# Side-chain replacements in a minibinder against a PIN domain protein

The target was a PIN domain-containing protein from Pseudomonadota, possibly a single domain of it.

Target sequence: MRIVLDTNVALSALLWRGTPYRLLEAIRQRGDVQLISSAALLEELADVLTRPSPAKRLAAIGTTAQAVLADFVEVVEVVAPTEVPRVVPGDADDDHVIAAAVAGSAELIVSGDSDLLGIGSHLGIEIVSAGEAMRWIEEHDPT

Starting binder: MRFSPAQAQELEDHIATYFRKVSEARAALGRISIREFRRIIRRLFLEVIALGARKKEEYRRALQ

This is the structural model for those sequences.
Amino acid sequence: MRIVLDTNVALSALLWRGTPYRLLEAIRQRGDVQLISSAALLEELADVLTRPSPAKRLAAIGTTAQAVLADFVEVVEVVAPTEVPRVVPGDADDDHVIAAAVAGSAELIVSGDSDLLGIGSHLGIEIVSAGEAMRWIEEHDPT
Amino acid sequence: MRFSPAQAQELEDHIATYFRKVSEARAALGRISIREFRRIIRRLFLEVIALGARKKEEYRRALQ
Repeated sequence: MRIVLDTNVALSALLWRGTPYRLLEAIRQRGDVQLISSAALLEELADVLTRPSPAKRLAAIGTTAQAVLADFVEVVEVVAPTEVPRVVPGDADDDHVIAAAVAGSAELIVSGDSDLLGIGSHLGIEIVSAGEAMRWIEEHDPT
Repeated sequence: MRFSPAQAQELEDHIATYFRKVSEARAALGRISIREFRRIIRRLFLEVIALGARKKEEYRRALQ
């Protein structure tokens, strides 16, 4: 199973202990789930990791932006979209999420963004919340 | 899909260098345009991605 996390879900999963964190931990333990990303998405994550609130959180938990980003690069498969179509009006970052999902043959996009979630699905790719993704992974456990 | 500890540290060190160079380029805004700043950041970040890909391949080959 191939999944893209939007940047805010990835940031939350790496820095906080909520549903995105639990989703990422479940994915790490599953040999049958692959995270997909792209240079554009990883560059965006690098940028947001240096912002004041994430930087304060990194200091509080005793790690660095470079350590966190290196860990994420390790677990993702990087794809190279040839095009970034305009799918989400007014949000080019959401278009990069969709482009990575298409290029990586992803089955799910995980987002908390109402504009992305409002699409529902795109080219057979389902767009779901972190909680919905967690339920989906649990229901497809090969036990 | 894992790094060795040495490979992970190498990538982390390279990302730390990336962040330092981004900070230097940001301080140069005004002497350089925002467009040039974005080109520098993208070029530097593609080096991070390339290093990550090489380390994953090295790890994969070492398992054979």

All structures and effects on binding came from computation, not experiment.

## 1. G52L

Variant G52L had far lower predicted affinity than the starting design, which remained the reference, meaning the best design so far. G52, in the binder's second helix, only grazed target V73. Leucine packed against that valine, but binder I49 lost contact with target L42. The added bulk probably kept the helix from settling close.

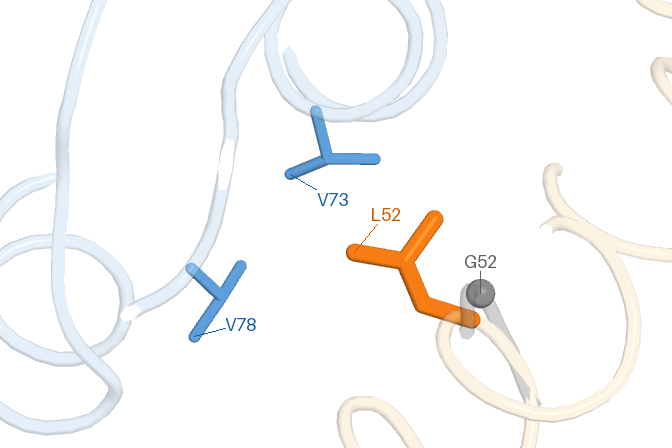
G52L beside target V73 and V78, with the old residue gray, the new side chain orange and target residues blue. In every panel, a dashed line is a polar contact in that particular model; the text goes by what most predictions agree on, which may be fewer bonds.

## 2. A16H

Relative to the reference, A16H was predicted to be strongly detrimental. A16, in the binder's first helix, lay against target Q66, and with histidine the binder could not be placed reliably. The ring may have been too large for the space.

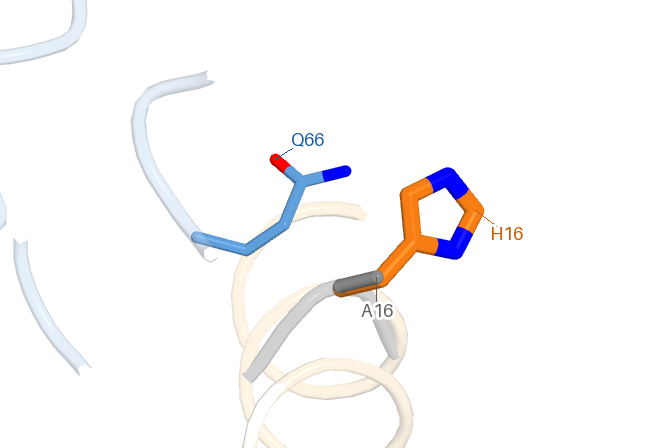
A16H beside target Q66.

## 3. F45M

For predicted binding, F45M was beneficial, and this mutant became the reference. From the second helix, F45 had rested on L42 and E43 of a target helix. Methionine kept those contacts and reached A39, while binder Y18, I41 and R42 gained packing against target A46, E43 and A39, respectively. A flexible chain in place of a rigid ring apparently let the surrounding surface fit more closely.

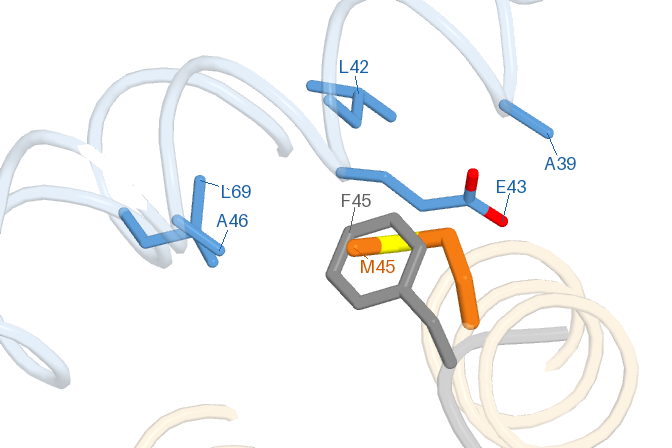
F45M among target A39, L42, E43, A46 and L69.

## 4. I49V

The modelled interaction was essentially unaffected by I49V, so isoleucine stayed. One turn beyond M45, binder I49 contacted target A39, L42 and the strand residue V78, whereas valine reached only V78. The extra reach of isoleucine seemed to contribute little.

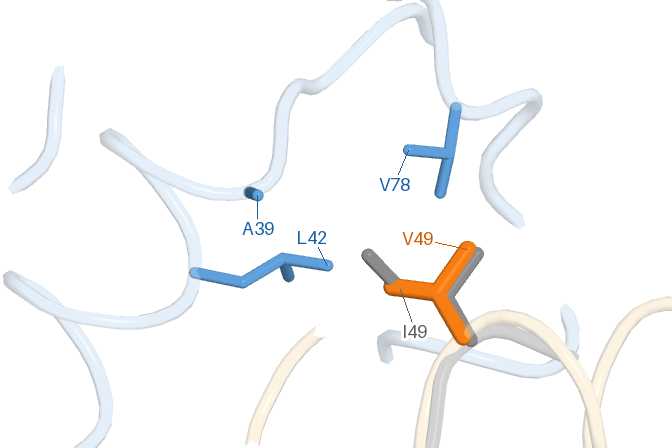
I49V with target A39, L42 and V78.

## 5. R26Y

Variant R26Y had much lower computed affinity than the reference. R26, in the first helix, formed a salt bridge with target D47. Tyrosine could not supply that positive charge, which may explain why no dependable binding arrangement emerged.

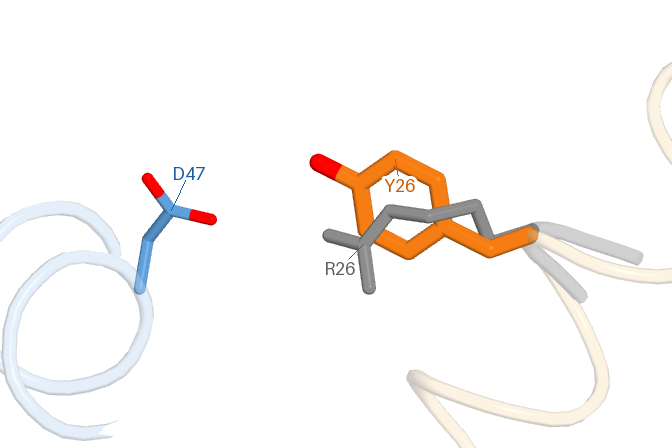
R26Y near target D47, with the mutant laid onto the reference pose.

## 6. I15Y

I15Y was predicted to be highly detrimental compared with the reference. I15, in the first helix, nestled against Q66, L69 and A70 of a target helix. Tyrosine retained Q66 and A70 but lost L69, and binder L11 came away from target V73. The larger ring probably fitted this hydrophobic patch badly and disturbed the packing a turn away.

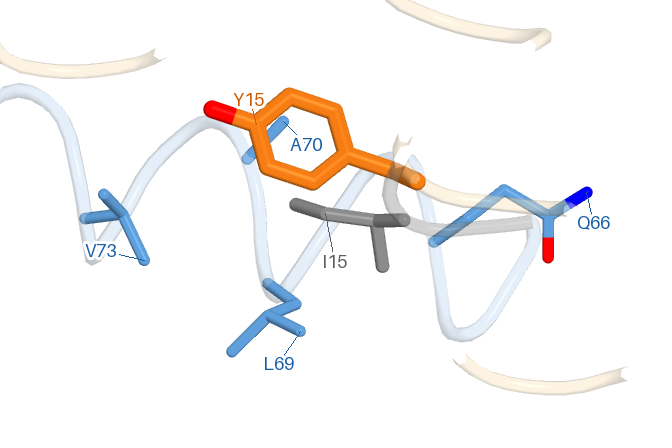
I15Y with target Q66, L69, A70 and V73.

## 7. F3L

For binding to the target, F3L was computed to be beneficial, and it joined F45M in the reference. In the binder's N-terminal loop, either residue packed against target E74 and hydrogen-bonded to it through the backbone. Farther off, binder F19 gained contact with target L69. That hinted at better seating, but the same contact had appeared with I15Y, so it did not fully explain the gain.

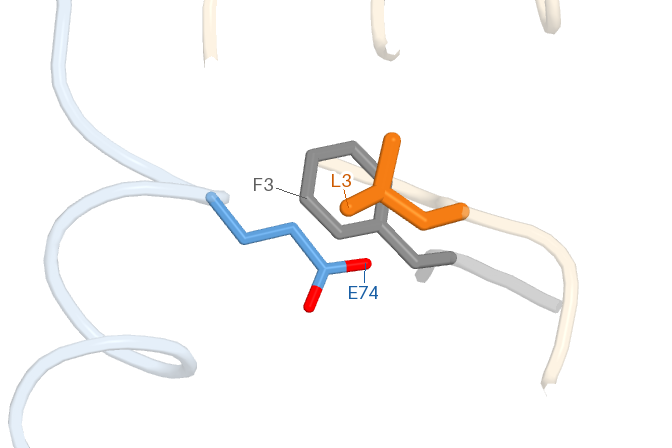
F3L beside target E74.

## 8. K55L

The predicted interaction suffered badly with K55L. K55, in the second helix, had no persistent contact with the target, yet the mutant's placement became uncertain. The contacts offered no explanation, though losing a positive charge near an acidic target surface might have mattered.

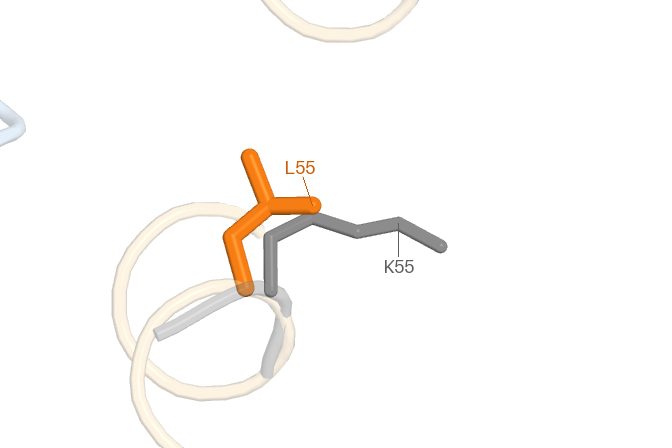
K55L laid onto the reference pose, with no target residue close enough to draw.

## 9. K56L

Variant K56L had lower predicted affinity than the reference. K56, late in the second helix, lay against target E74 and hydrogen-bonded to the backbone of V73 and V76, where a target helix ended. Helix C-termini expose carbonyl oxygens that suit a lysine amino group. Leucine, unable to donate such bonds, made no lasting contact, and the backbone bond from binder L3 to target E74 also disappeared.

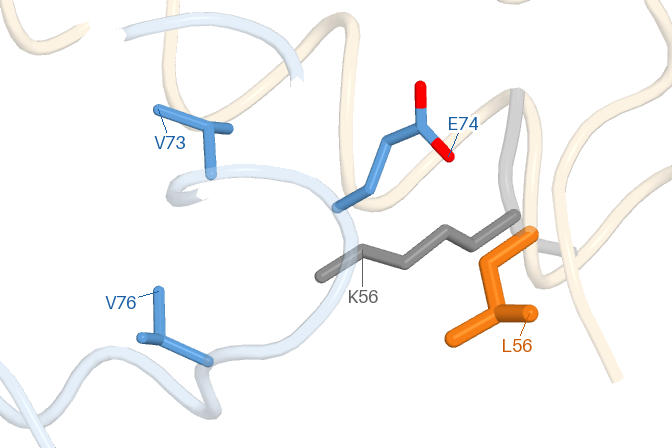
K56L with target V73, E74 and V76.

## 10. F19H

Against the reference, F19H was expected to be severely detrimental to binding. From the first helix, F19 bridged two target helices, touching A46 and T50 on one and A65, Q66 and L69 on the other. Histidine gave no trustworthy model of the complex. Its smaller, more polar ring was presumably a poor match for this largely nonpolar site.

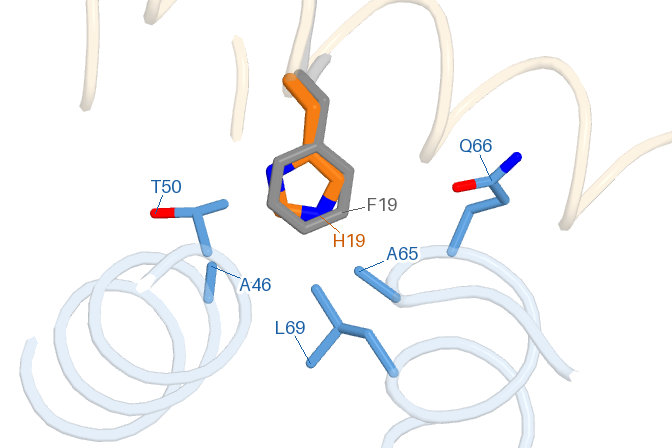
F19H laid onto the reference pose, among target A46, T50, A65, Q66 and L69.

## 11. L11M

For modelled binding, L11M was detrimental. L11, in the first helix, covered target A70 and V73. Methionine held only V73, and binder F19 lost target L69. Branched leucine seemed to fit this spot better than the linear chain that had suited position 45.

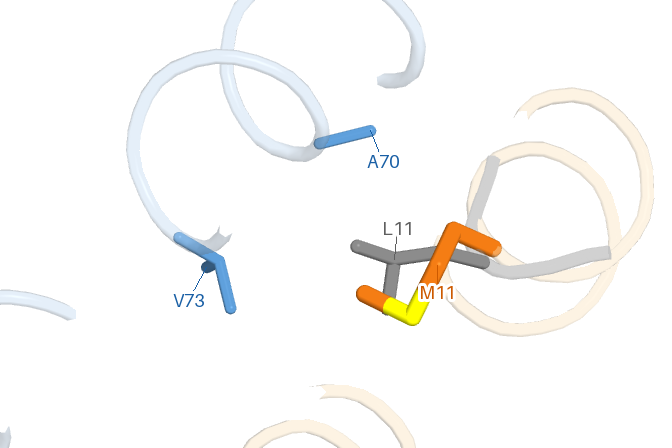
L11M beside target A70 and V73.

## 12. I15N

The computed interaction suffered greatly with I15N. Where isoleucine had packed against target Q66, L69 and A70, asparagine left the binder without a well-defined position. Burying an amide without hydrogen-bond partners is costly, and that may have compounded the loss of hydrophobic surface.

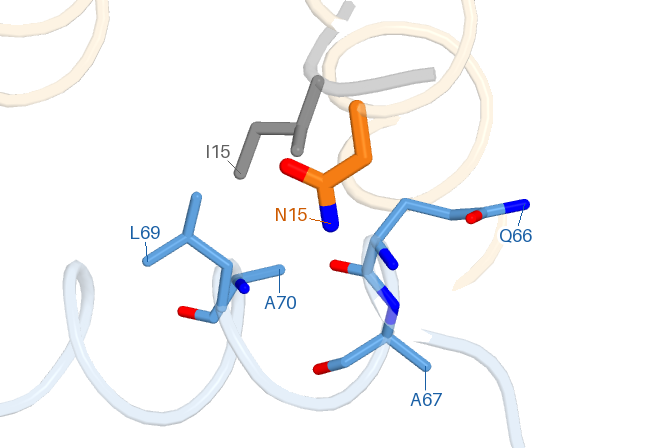
I15N laid onto the reference pose, with target Q66, A67, L69 and A70.

## 13. I15T

Variant I15T fell far below the reference in predicted affinity. Threonine branches like isoleucine but is shorter and polar. It did not maintain the contacts with target Q66, L69 and A70, and the binder shifted. Together with the tyrosine and asparagine mutants, this suggested that position 15 needed both the size and the nonpolar character of isoleucine.

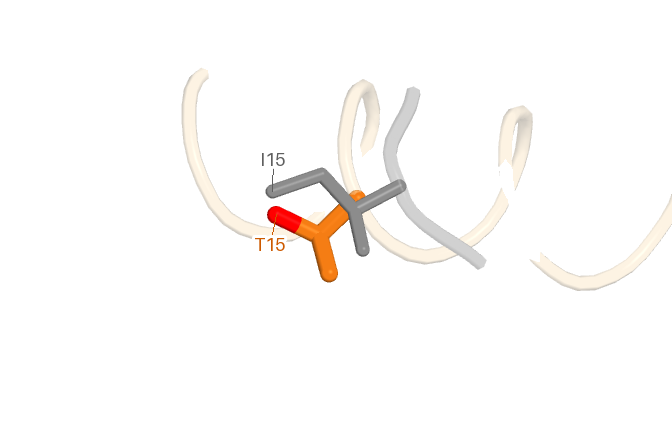
I15T, with the reference binder laid onto the mutant's pose and no target residue close enough to draw.

## 14. F19V

F19V was predicted to be very detrimental relative to the reference. The binder adopted a different pose, in which valine merely brushed target V78 and no longer occupied the site formed by A46, T50, A65, Q66 and L69. Since histidine had offered a ring and valine hydrophobicity, the site probably required a side chain both large and nonpolar.

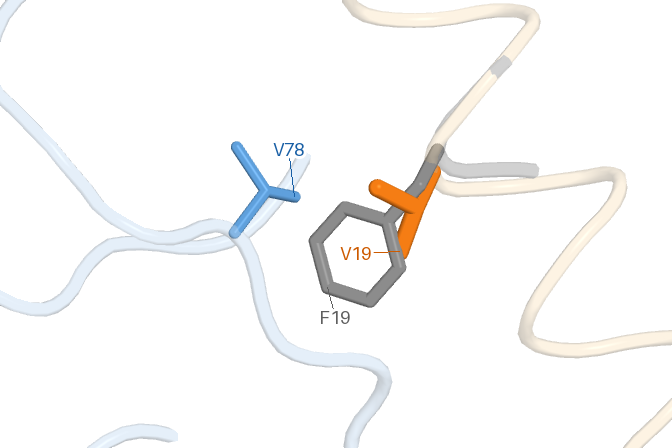
F19V near target V78, with the reference binder laid onto the mutant's pose.

## 15. R42A

For predicted binding, R42A was strongly detrimental. R42, in the second helix, lay along target A39 and E43 and formed a salt bridge with E43. Alanine offered neither the reach nor the charge, and the mutant could not be positioned with confidence. Either loss could have been responsible.

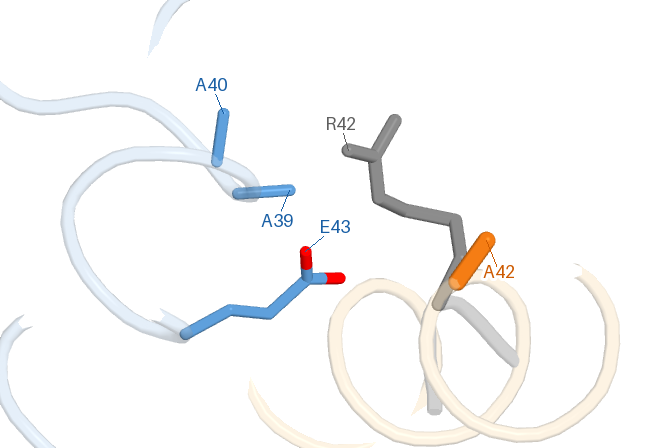
R42A laid onto the reference pose, with target A39, A40 and E43.

## 16. M1P

The modelled interaction benefited from M1P, which was carried into the reference. At the tip of the binder's N-terminal loop, methionine had only skimmed target E74 and V75, and proline skimmed just E74. The neighbouring binder R2, however, gained hydrogen bonds to target Q34 and the V75 backbone, along with packing against V75. Proline may have helped indirectly, by restricting the terminus to a conformation that presented R2 to the target.

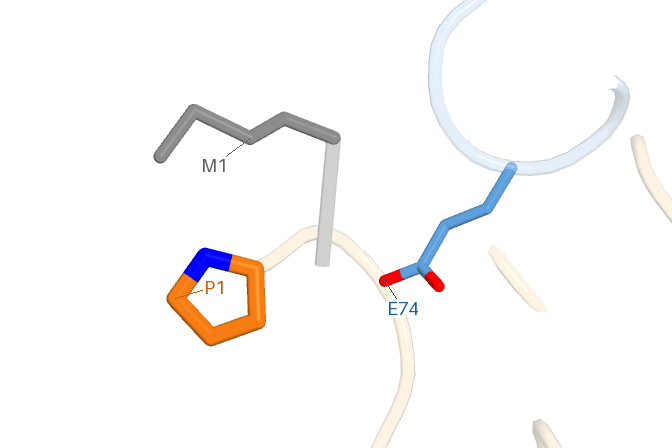
M1P near target E74, with the preceding reference laid onto the mutant's pose.

## 17. R42K

Variant R42K had far lower computed affinity than the reference. Lysine preserved the positive charge, yet no reliable complex was predicted. Alongside R42A, this implied that charge alone was insufficient. The length and broad guanidinium group of arginine probably allowed it to pair with target E43 while also packing against A39.

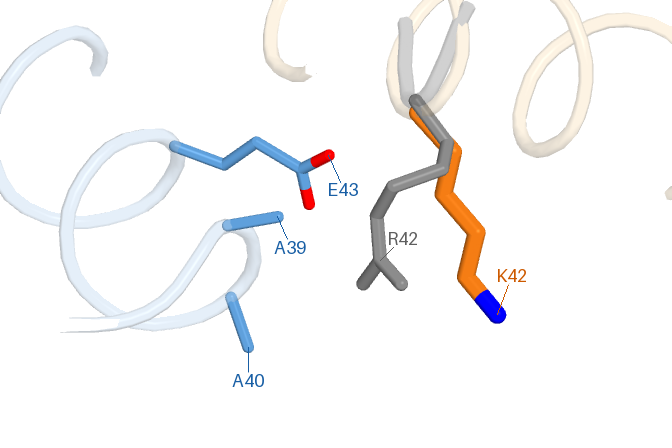
R42K laid onto the reference pose, with target A39, A40 and E43.

## The final design and the target's preferences

The best design combined M1P, F3L and F45M. It was predicted to bind far better than the start, and its interface was modelled with confidence.

Final binder: PRLSPAQAQELEDHIATYFRKVSEARAALGRISIREFRRIIRRLMLEVIALGARKKEEYRRALQ

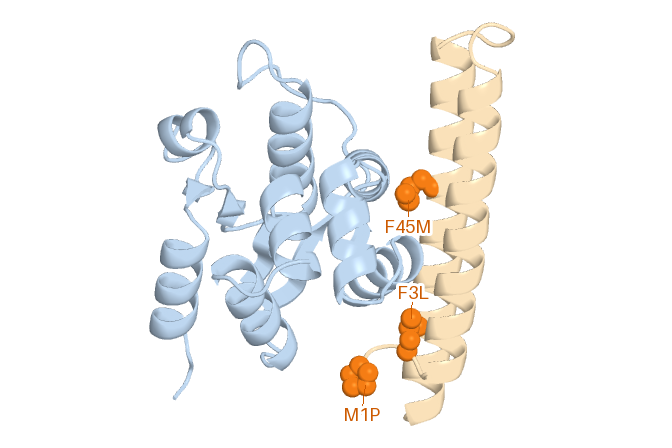
The final complex, with the target pale blue, the binder pale orange and the side chains from M1P, F3L and F45M as orange spheres.

The predictions favored a closely fitted hydrophobic centre. On the binder, that meant a large nonpolar ring at 19 between the target helices, isoleucine at 15 against target L69 and A70, and leucine at 11 over target A70 and V73. Flexible methionine at 45 suited target A39, L42 and E43, while position 49 accepted isoleucine or valine.

Around that centre, they favored specific polar partners: binder R26 for target D47, R42 for target E43, and K56 for the target backbone around V73 to V76. At the binder's N-terminus, proline at 1 and leucine at 3 were preferred, with R2 reaching target Q34 and V75.

The predictions argued against bulky side chains at binder positions 16 and 52, polar or ill-sized ones at 15 and 19, and the loss of basic residues at 26, 42, 55 and 56. At 42, even lysine was a poor substitute for arginine.